# Minibinder designs for a bacterial mechanosensitive ion channel family protein

Target sequence: MNPKYGHEVAQAMEDRTEQRDAVIRKAVEETLHPAKIREVRVRESEDHYGDPIYRVDIVLGRDDEKLDTQKAINLWDAVMESLEREGFEVRFPIFTFMTPSEAENEAA

Starting binder: MAAIVRGTIARIRGMEDPEDQFEVYQRFLHFVKHGAKPYLTPQEYKEIIDELVAVIPEILARLRAQ

Predicted starting complex, target first:
């Protein structure tokens, strides 16, 4: 197997993953506006039945950042619709909201 | 269908672990919007969604208190 060919395929897959994560982040930011979002972390995972999901950690911009729940109820559809529109694999997103302090403590 | 959905919401609100509670909530919200909706009247659906909106801050407060 040609090592250069394998590297080019791996890089293209990583670039596609980065584009997917950016689509998810943009959908989250637009849905939750004007709440400030520091970071959105995306991991591929499975649910209890083995069905593929995205686990999406949303790190808020401030420890006291308020979420408008009338807007938050739309997160799931907004993310899935954006993924479909941009041509990415659609999986159900499972969100976890974190404050900046919680995100720092988790790294410890 | 409405009674089943409201009963499930009550069970979710009673879950002991708020992390598990929020994951179950997210999946159930999806089911309500995309599975249960055709079997609900428009008024039933609106009331159920309003209740689900109100549950979000309850769960988030429990998660923050941990």

All structures and binding effects described here are computed predictions, not measurements.

## The binder's second and third helices

The first design puts leucine in place of Lys33 and asparagine in place of Ile56, and predicted affinity is reduced. Leu33 touches target Ile73 and Trp76 but cannot reproduce lysine's salt bridge to Asp77 or hydrogen bond to the Ile73 backbone. Asn56 loses isoleucine's packing against target Thr69 and Ile73, and the binder shifts. Either replacement could be responsible.

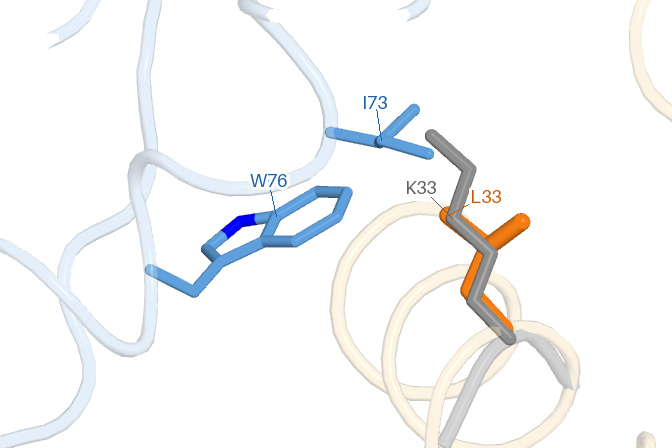
Leucine in place of Lys33 beside target Ile73 and Trp76, with the old binder overlaid on the new pose (old side chain gray, new orange, target blue). These views use one predicted model apiece and draw its polar contacts as dashes; the text follows the consensus of the predictions, so the two can differ.

Bearing isoleucine in place of Gln26 and methionine in place of His30, the binder is predicted to bind far less strongly. No reliable pose emerges. Gln26 normally nestles among target Trp76, Phe92, Ile94 and Phe95, hydrogen bonding to Trp76 and the Phe95 backbone, which isoleucine's side chain cannot do. His30's packing against target Met80 and Phe92 may also matter.

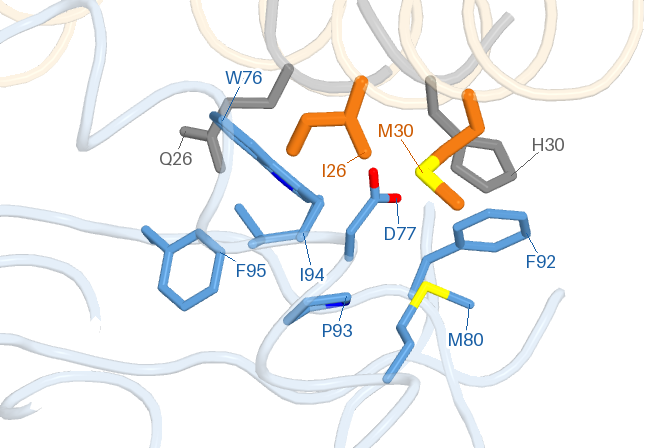
Isoleucine in place of Gln26 and methionine in place of His30, with target Trp76, Met80, Phe92 and Phe95.

Relative to the parent sequence, tyrosine in place of Leu52 is expected to bind much worse. Leu52 only grazes target Ile73, yet the model can no longer place the binder confidently. The larger ring may not fit here.

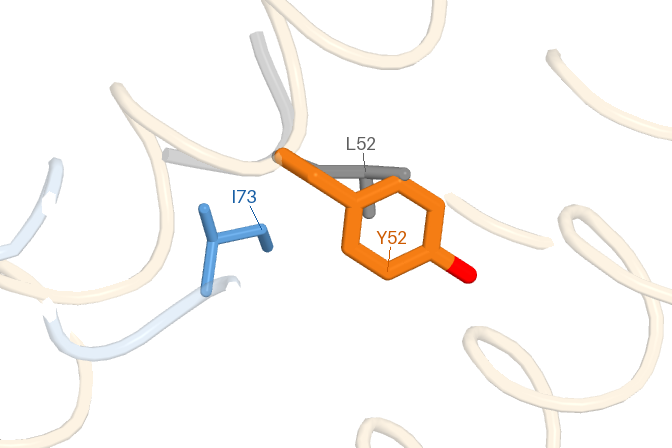
Tyrosine in place of Leu52, near target Ile73.

With aspartate in place of Pro57, the modelled binder holds the target much more tightly. Both residues rest against target Thr69, and binder Ile56 loses touch with Ile73, so the contacts do not explain the gain. Proline lacks a backbone amide hydrogen, and removing it may regularize the third helix. This design becomes the parent sequence.

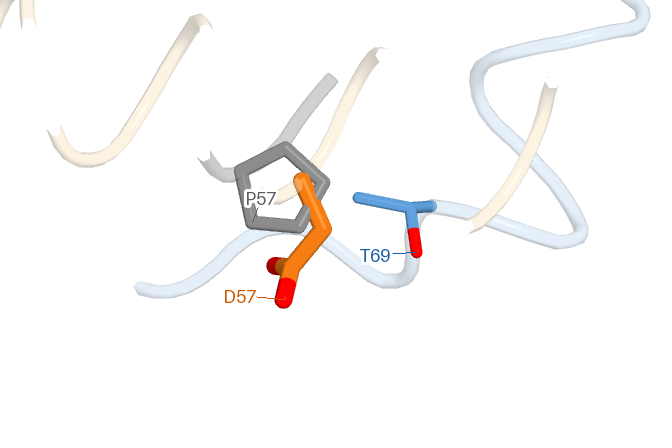
Aspartate in place of Pro57, beside target Thr69.

## Around the target's Ile73 and Trp76

The computation for tyrosine in place of Phe22 and leucine in place of Ile56 gives weaker binding. Tyr22 hydrogen bonds to the target's Phe95 backbone but leaves Trp76 and Phe97. Leu56 stays on target Thr69, trading Trp76 for Ala72 and Ile73, while binder Glu23 loses its salt bridge to Arg55. The new hydrogen bond apparently cannot offset these losses.

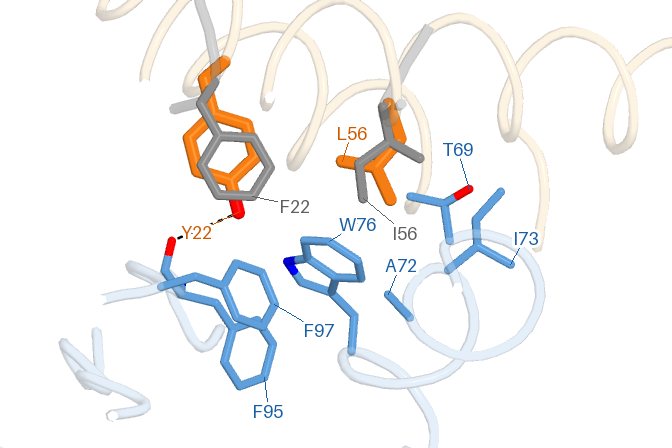
Tyrosine in place of Phe22 and leucine in place of Ile56, with target Thr69, Trp76, Phe95 and Phe97.

Predicted affinity after putting threonine in place of Leu29 and arginine in place of Lys33 is sharply reduced. The smaller Thr29 keeps target Ile73 but no longer reaches Trp76. Arg33 preserves the salt bridge to target Asp77 and hydrogen bonds to Asn74 instead of the Ile73 backbone. Keeping the charge is thus not enough in this pair, perhaps because hydrophobic coverage shrinks.

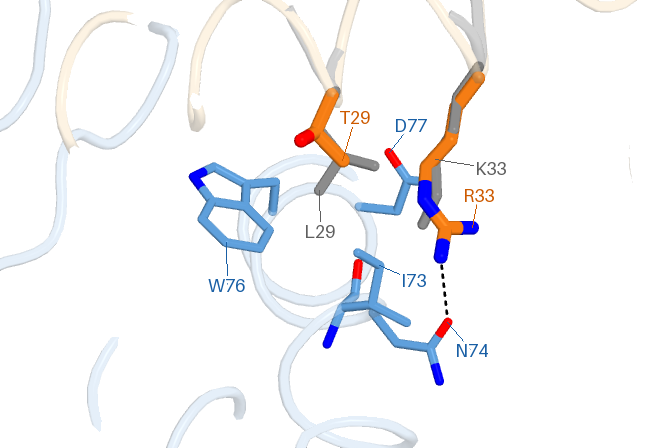
Threonine in place of Leu29 and arginine in place of Lys33, with target Ile73, Asn74, Trp76 and Asp77.

Bearing isoleucine in place of Lys33 and tyrosine in place of Leu52, the binder is expected to bind much less strongly. Ile33 exchanges lysine's polar bonds for packing on target Ile73 and Trp76. Tyr52 now spreads across target Thr69, Ala72, Ile73, Trp76 and Phe97, but the pose shifts and binder Phe22, Gln26 and Leu29 lose contacts. A residue can touch more of the target while apparently displacing its neighbors.

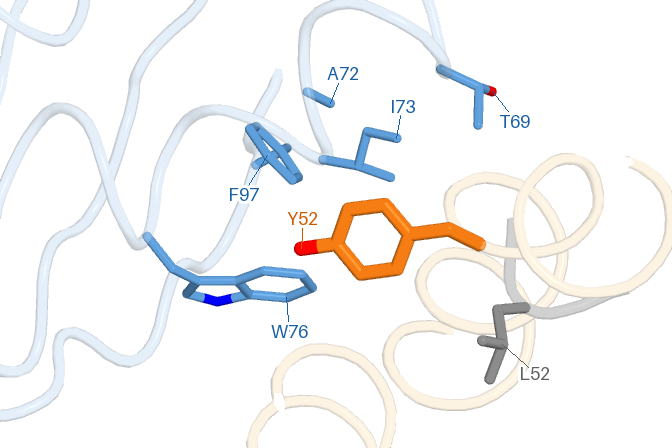
Tyrosine in place of Leu52 among target Thr69, Ile73, Trp76 and Phe97, with the old binder overlaid on the new pose.

Relative to the parent sequence, serine in place of Tyr25 with phenylalanine in place of Ile56 is predicted to bind far worse. Tyr25 merely brushes target Ile73, and serine makes no lasting contact. Phe56 adds target Ile73 to Thr69 and Trp76, but binder Leu60 leaves Phe97. Crowding at position 56 or lost internal support from Tyr25 could be the cause.

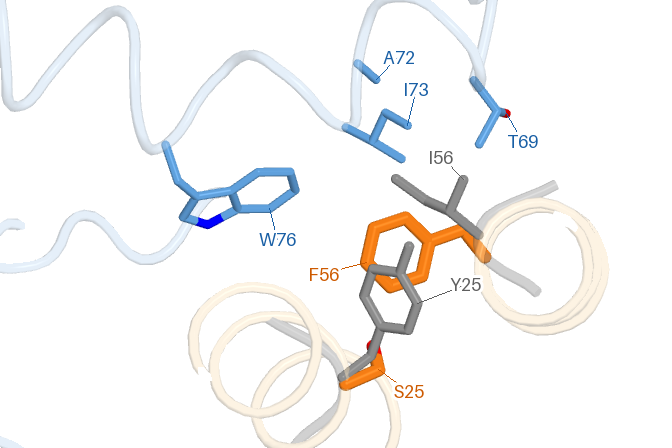
Serine in place of Tyr25 and phenylalanine in place of Ile56, with target Thr69, Ile73 and Trp76.

## The outer surface and the target's Phe92 patch

With alanine in place of Gly14 and glutamate in place of Ala61, the modelled binder holds the target about as tightly as before. Neither position makes steady contact before or after replacement, which probably explains the indifference. The parent sequence stays.

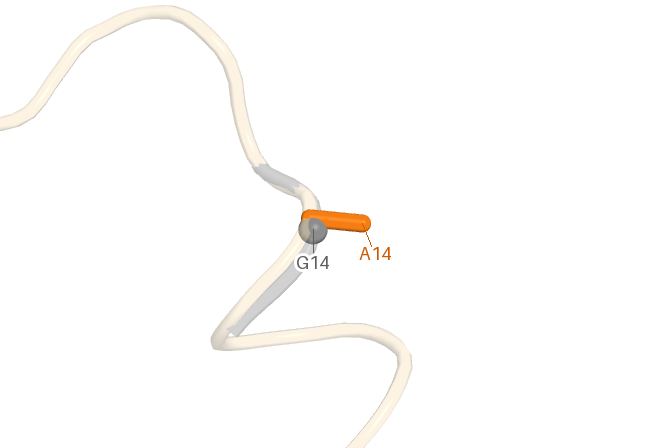
Alanine in place of Gly14, with no target residue close enough to draw.

Computed binding for tyrosine in place of His30 and methionine in place of Leu60 is weaker. Tyr30 keeps target Met80 and Phe92 and adds Trp76, while Met60 lies against Phe97 as leucine does. The contacts leave the decline unexplained.

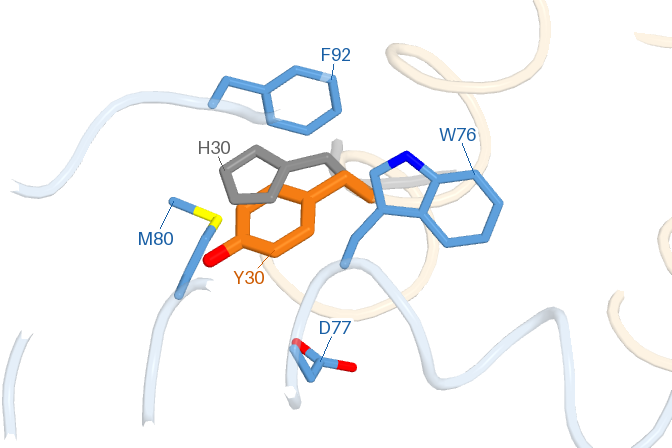
Tyrosine in place of His30, with target Trp76, Met80 and Phe92.

Predicted affinity with glutamate in place of Gly35 is essentially unchanged. Although this position follows His34, which hydrogen bonds to target Asp77, neither glycine nor glutamate engages the target. The replacement is not kept.

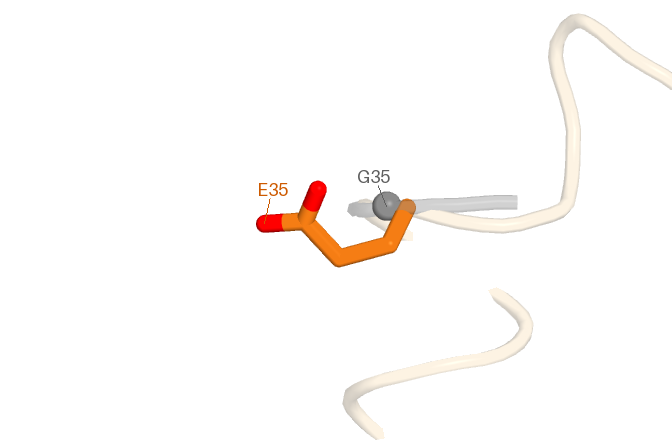
Glutamate in place of Gly35, with no target residue near enough to show.

Bearing tyrosine in place of Arg27 and arginine in place of Lys37, the binder is predicted to bind more strongly. Position 27 gives up its salt bridge to target Asp47 and lays a ring against Phe92 and Ile94. Burying hydrophobic surface can outweigh an exposed ion pair. Position 37 stays clear of the target, so tyrosine is the likelier contributor, though it is not tested alone. Both replacements join the parent sequence.

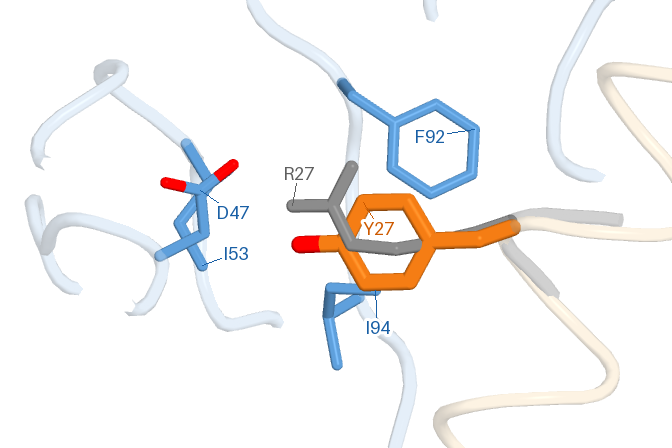
Tyrosine in place of Arg27, with target Asp47, Phe92 and Ile94.

Relative to this parent sequence, glutamate in place of Gln26 with arginine in place of Tyr27 is expected to bind much worse. The model finds no dependable pose. Arg27 removes the ring from target Phe92 and Ile94, but earlier designs dock with arginine there, so suspicion falls on Glu26. It matches glutamine's shape but lacks its hydrogen bond donor and would bring a charge into hydrophobic surroundings.

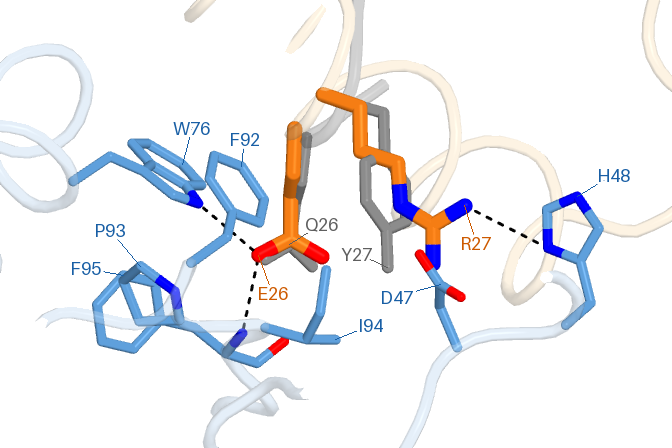
Glutamate in place of Gln26 and arginine in place of Tyr27, with target Trp76, Phe92, Ile94 and Phe95.

## Near the target's Arg55, Thr69 and Phe97

With leucine in place of Glu23 and tryptophan in place of Ile56, the modelled binder holds the target more loosely. Leu23 keeps target Ile94 but forfeits the salt bridge to Arg55. Trp56 adds target Ala72 and Phe97, while binder Gln26, Val53 and Asp57 each lose some packing. Both the missing charge and the added bulk are plausible causes.

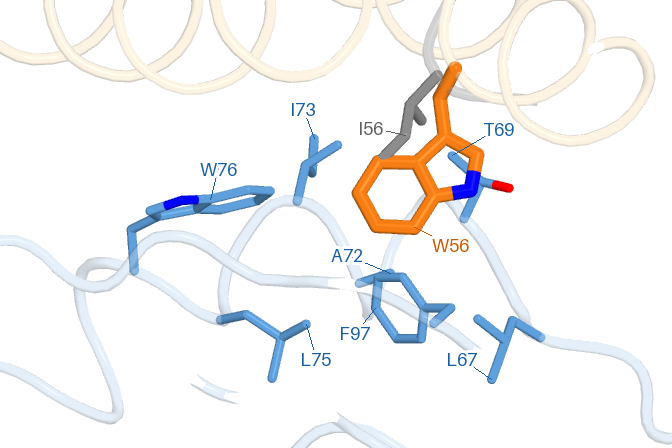
Tryptophan in place of Ile56, with target Thr69, Ala72, Trp76 and Phe97.

The computation for aspartate in place of Glu23 and glutamate in place of Asp57 gives weaker binding. The shorter Asp23 still pairs with target Arg55 but misses Ile94, while Glu57 stays against Thr69. Position 23 may need length as well as charge, although Glu57 could share the cost.

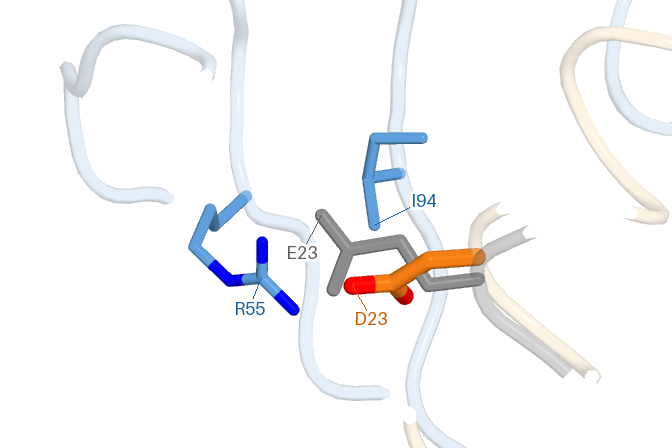
Aspartate in place of Glu23, with target Arg55 and Ile94.

Predicted affinity after putting tyrosine in place of Phe22 and lysine in place of Gln26 is greatly reduced. No trustworthy pose remains. Tyr22 alters the ring that meets target Phe97, but an earlier design still docks with it. Lys26 is the stronger suspect, since it is charged and cannot both donate and accept hydrogen bonds as glutamine does.

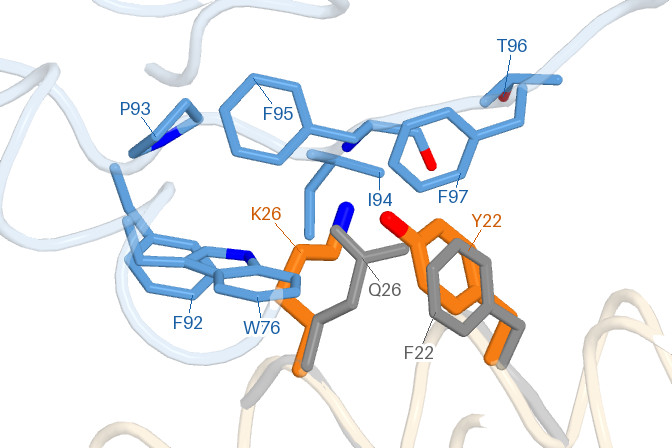
Tyrosine in place of Phe22 and lysine in place of Gln26, overlaid on the earlier pose with target Trp76, Phe95 and Phe97.

Bearing aspartate in place of Phe22 and phenylalanine in place of Tyr27, the binder is expected to bind far less strongly. Phe27 retains target Phe92 and Ile94 and also touches Asp47. Asp22 abandons target Phe97 and only skims Phe95, while binder Leu60 also loses Phe97 and Glu23 loses Ile94. Uncovering this hydrophobic patch seems the larger problem.

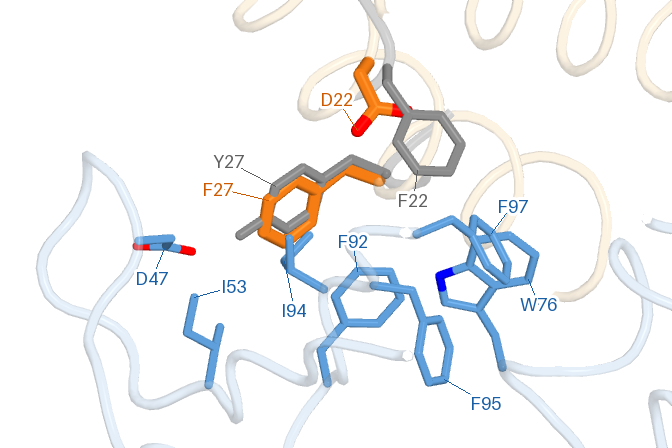
Aspartate in place of Phe22 and phenylalanine in place of Tyr27, with target Phe92, Ile94, Phe95 and Phe97.

## What the target wants from a binder

The best design carries Tyr27, Arg37 and Asp57. It has a confidently modelled interface and is predicted to bind far better than the starting binder.

Best sequence: MAAIVRGTIARIRGMEDPEDQFEVYQYFLHFVKHGARPYLTPQEYKEIIDELVAVIDEILARLRAQ

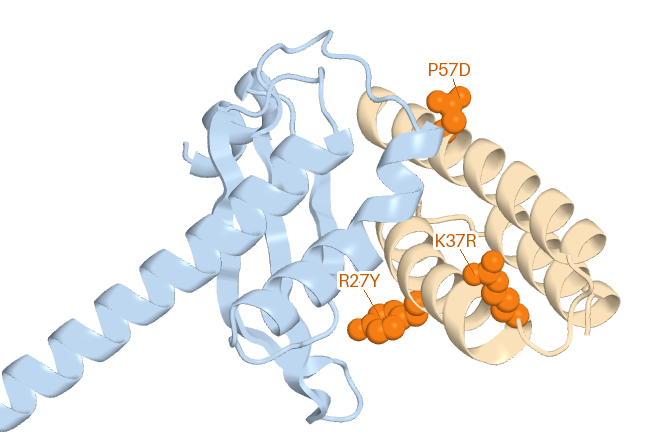
The whole complex, with the target pale blue, the binder pale orange and side chains that differ from the start as orange spheres.

The predictions favor glutamine at binder position 26, bridging target Trp76 and the Phe95 backbone. Every design replacing it loses a reliable pose, though each also carries another replacement. Around it they favor hydrophobic coverage: Phe22 and Leu60 on target Phe97, Tyr27 on Phe92 and Ile94, Leu29 on Ile73 and Trp76, and Val53 and Ile56 around Thr69. His30 covers target Met80 and Phe92.

Polar partners complete the favored interface, with Glu23 meeting target Arg55, and Lys33 and His34 meeting Asp77. Aspartate in place of Pro57 brings the largest predicted gain, while the replacements tried at positions 14, 35 and 61 matter little.

The predictions discourage tyrosine at position 52 and, on the evidence of paired replacements, charge at 22 or 26, hydrophobic residues at 33 and large rings at 56. Extra contacts appear to be worth little when they disturb the existing fit.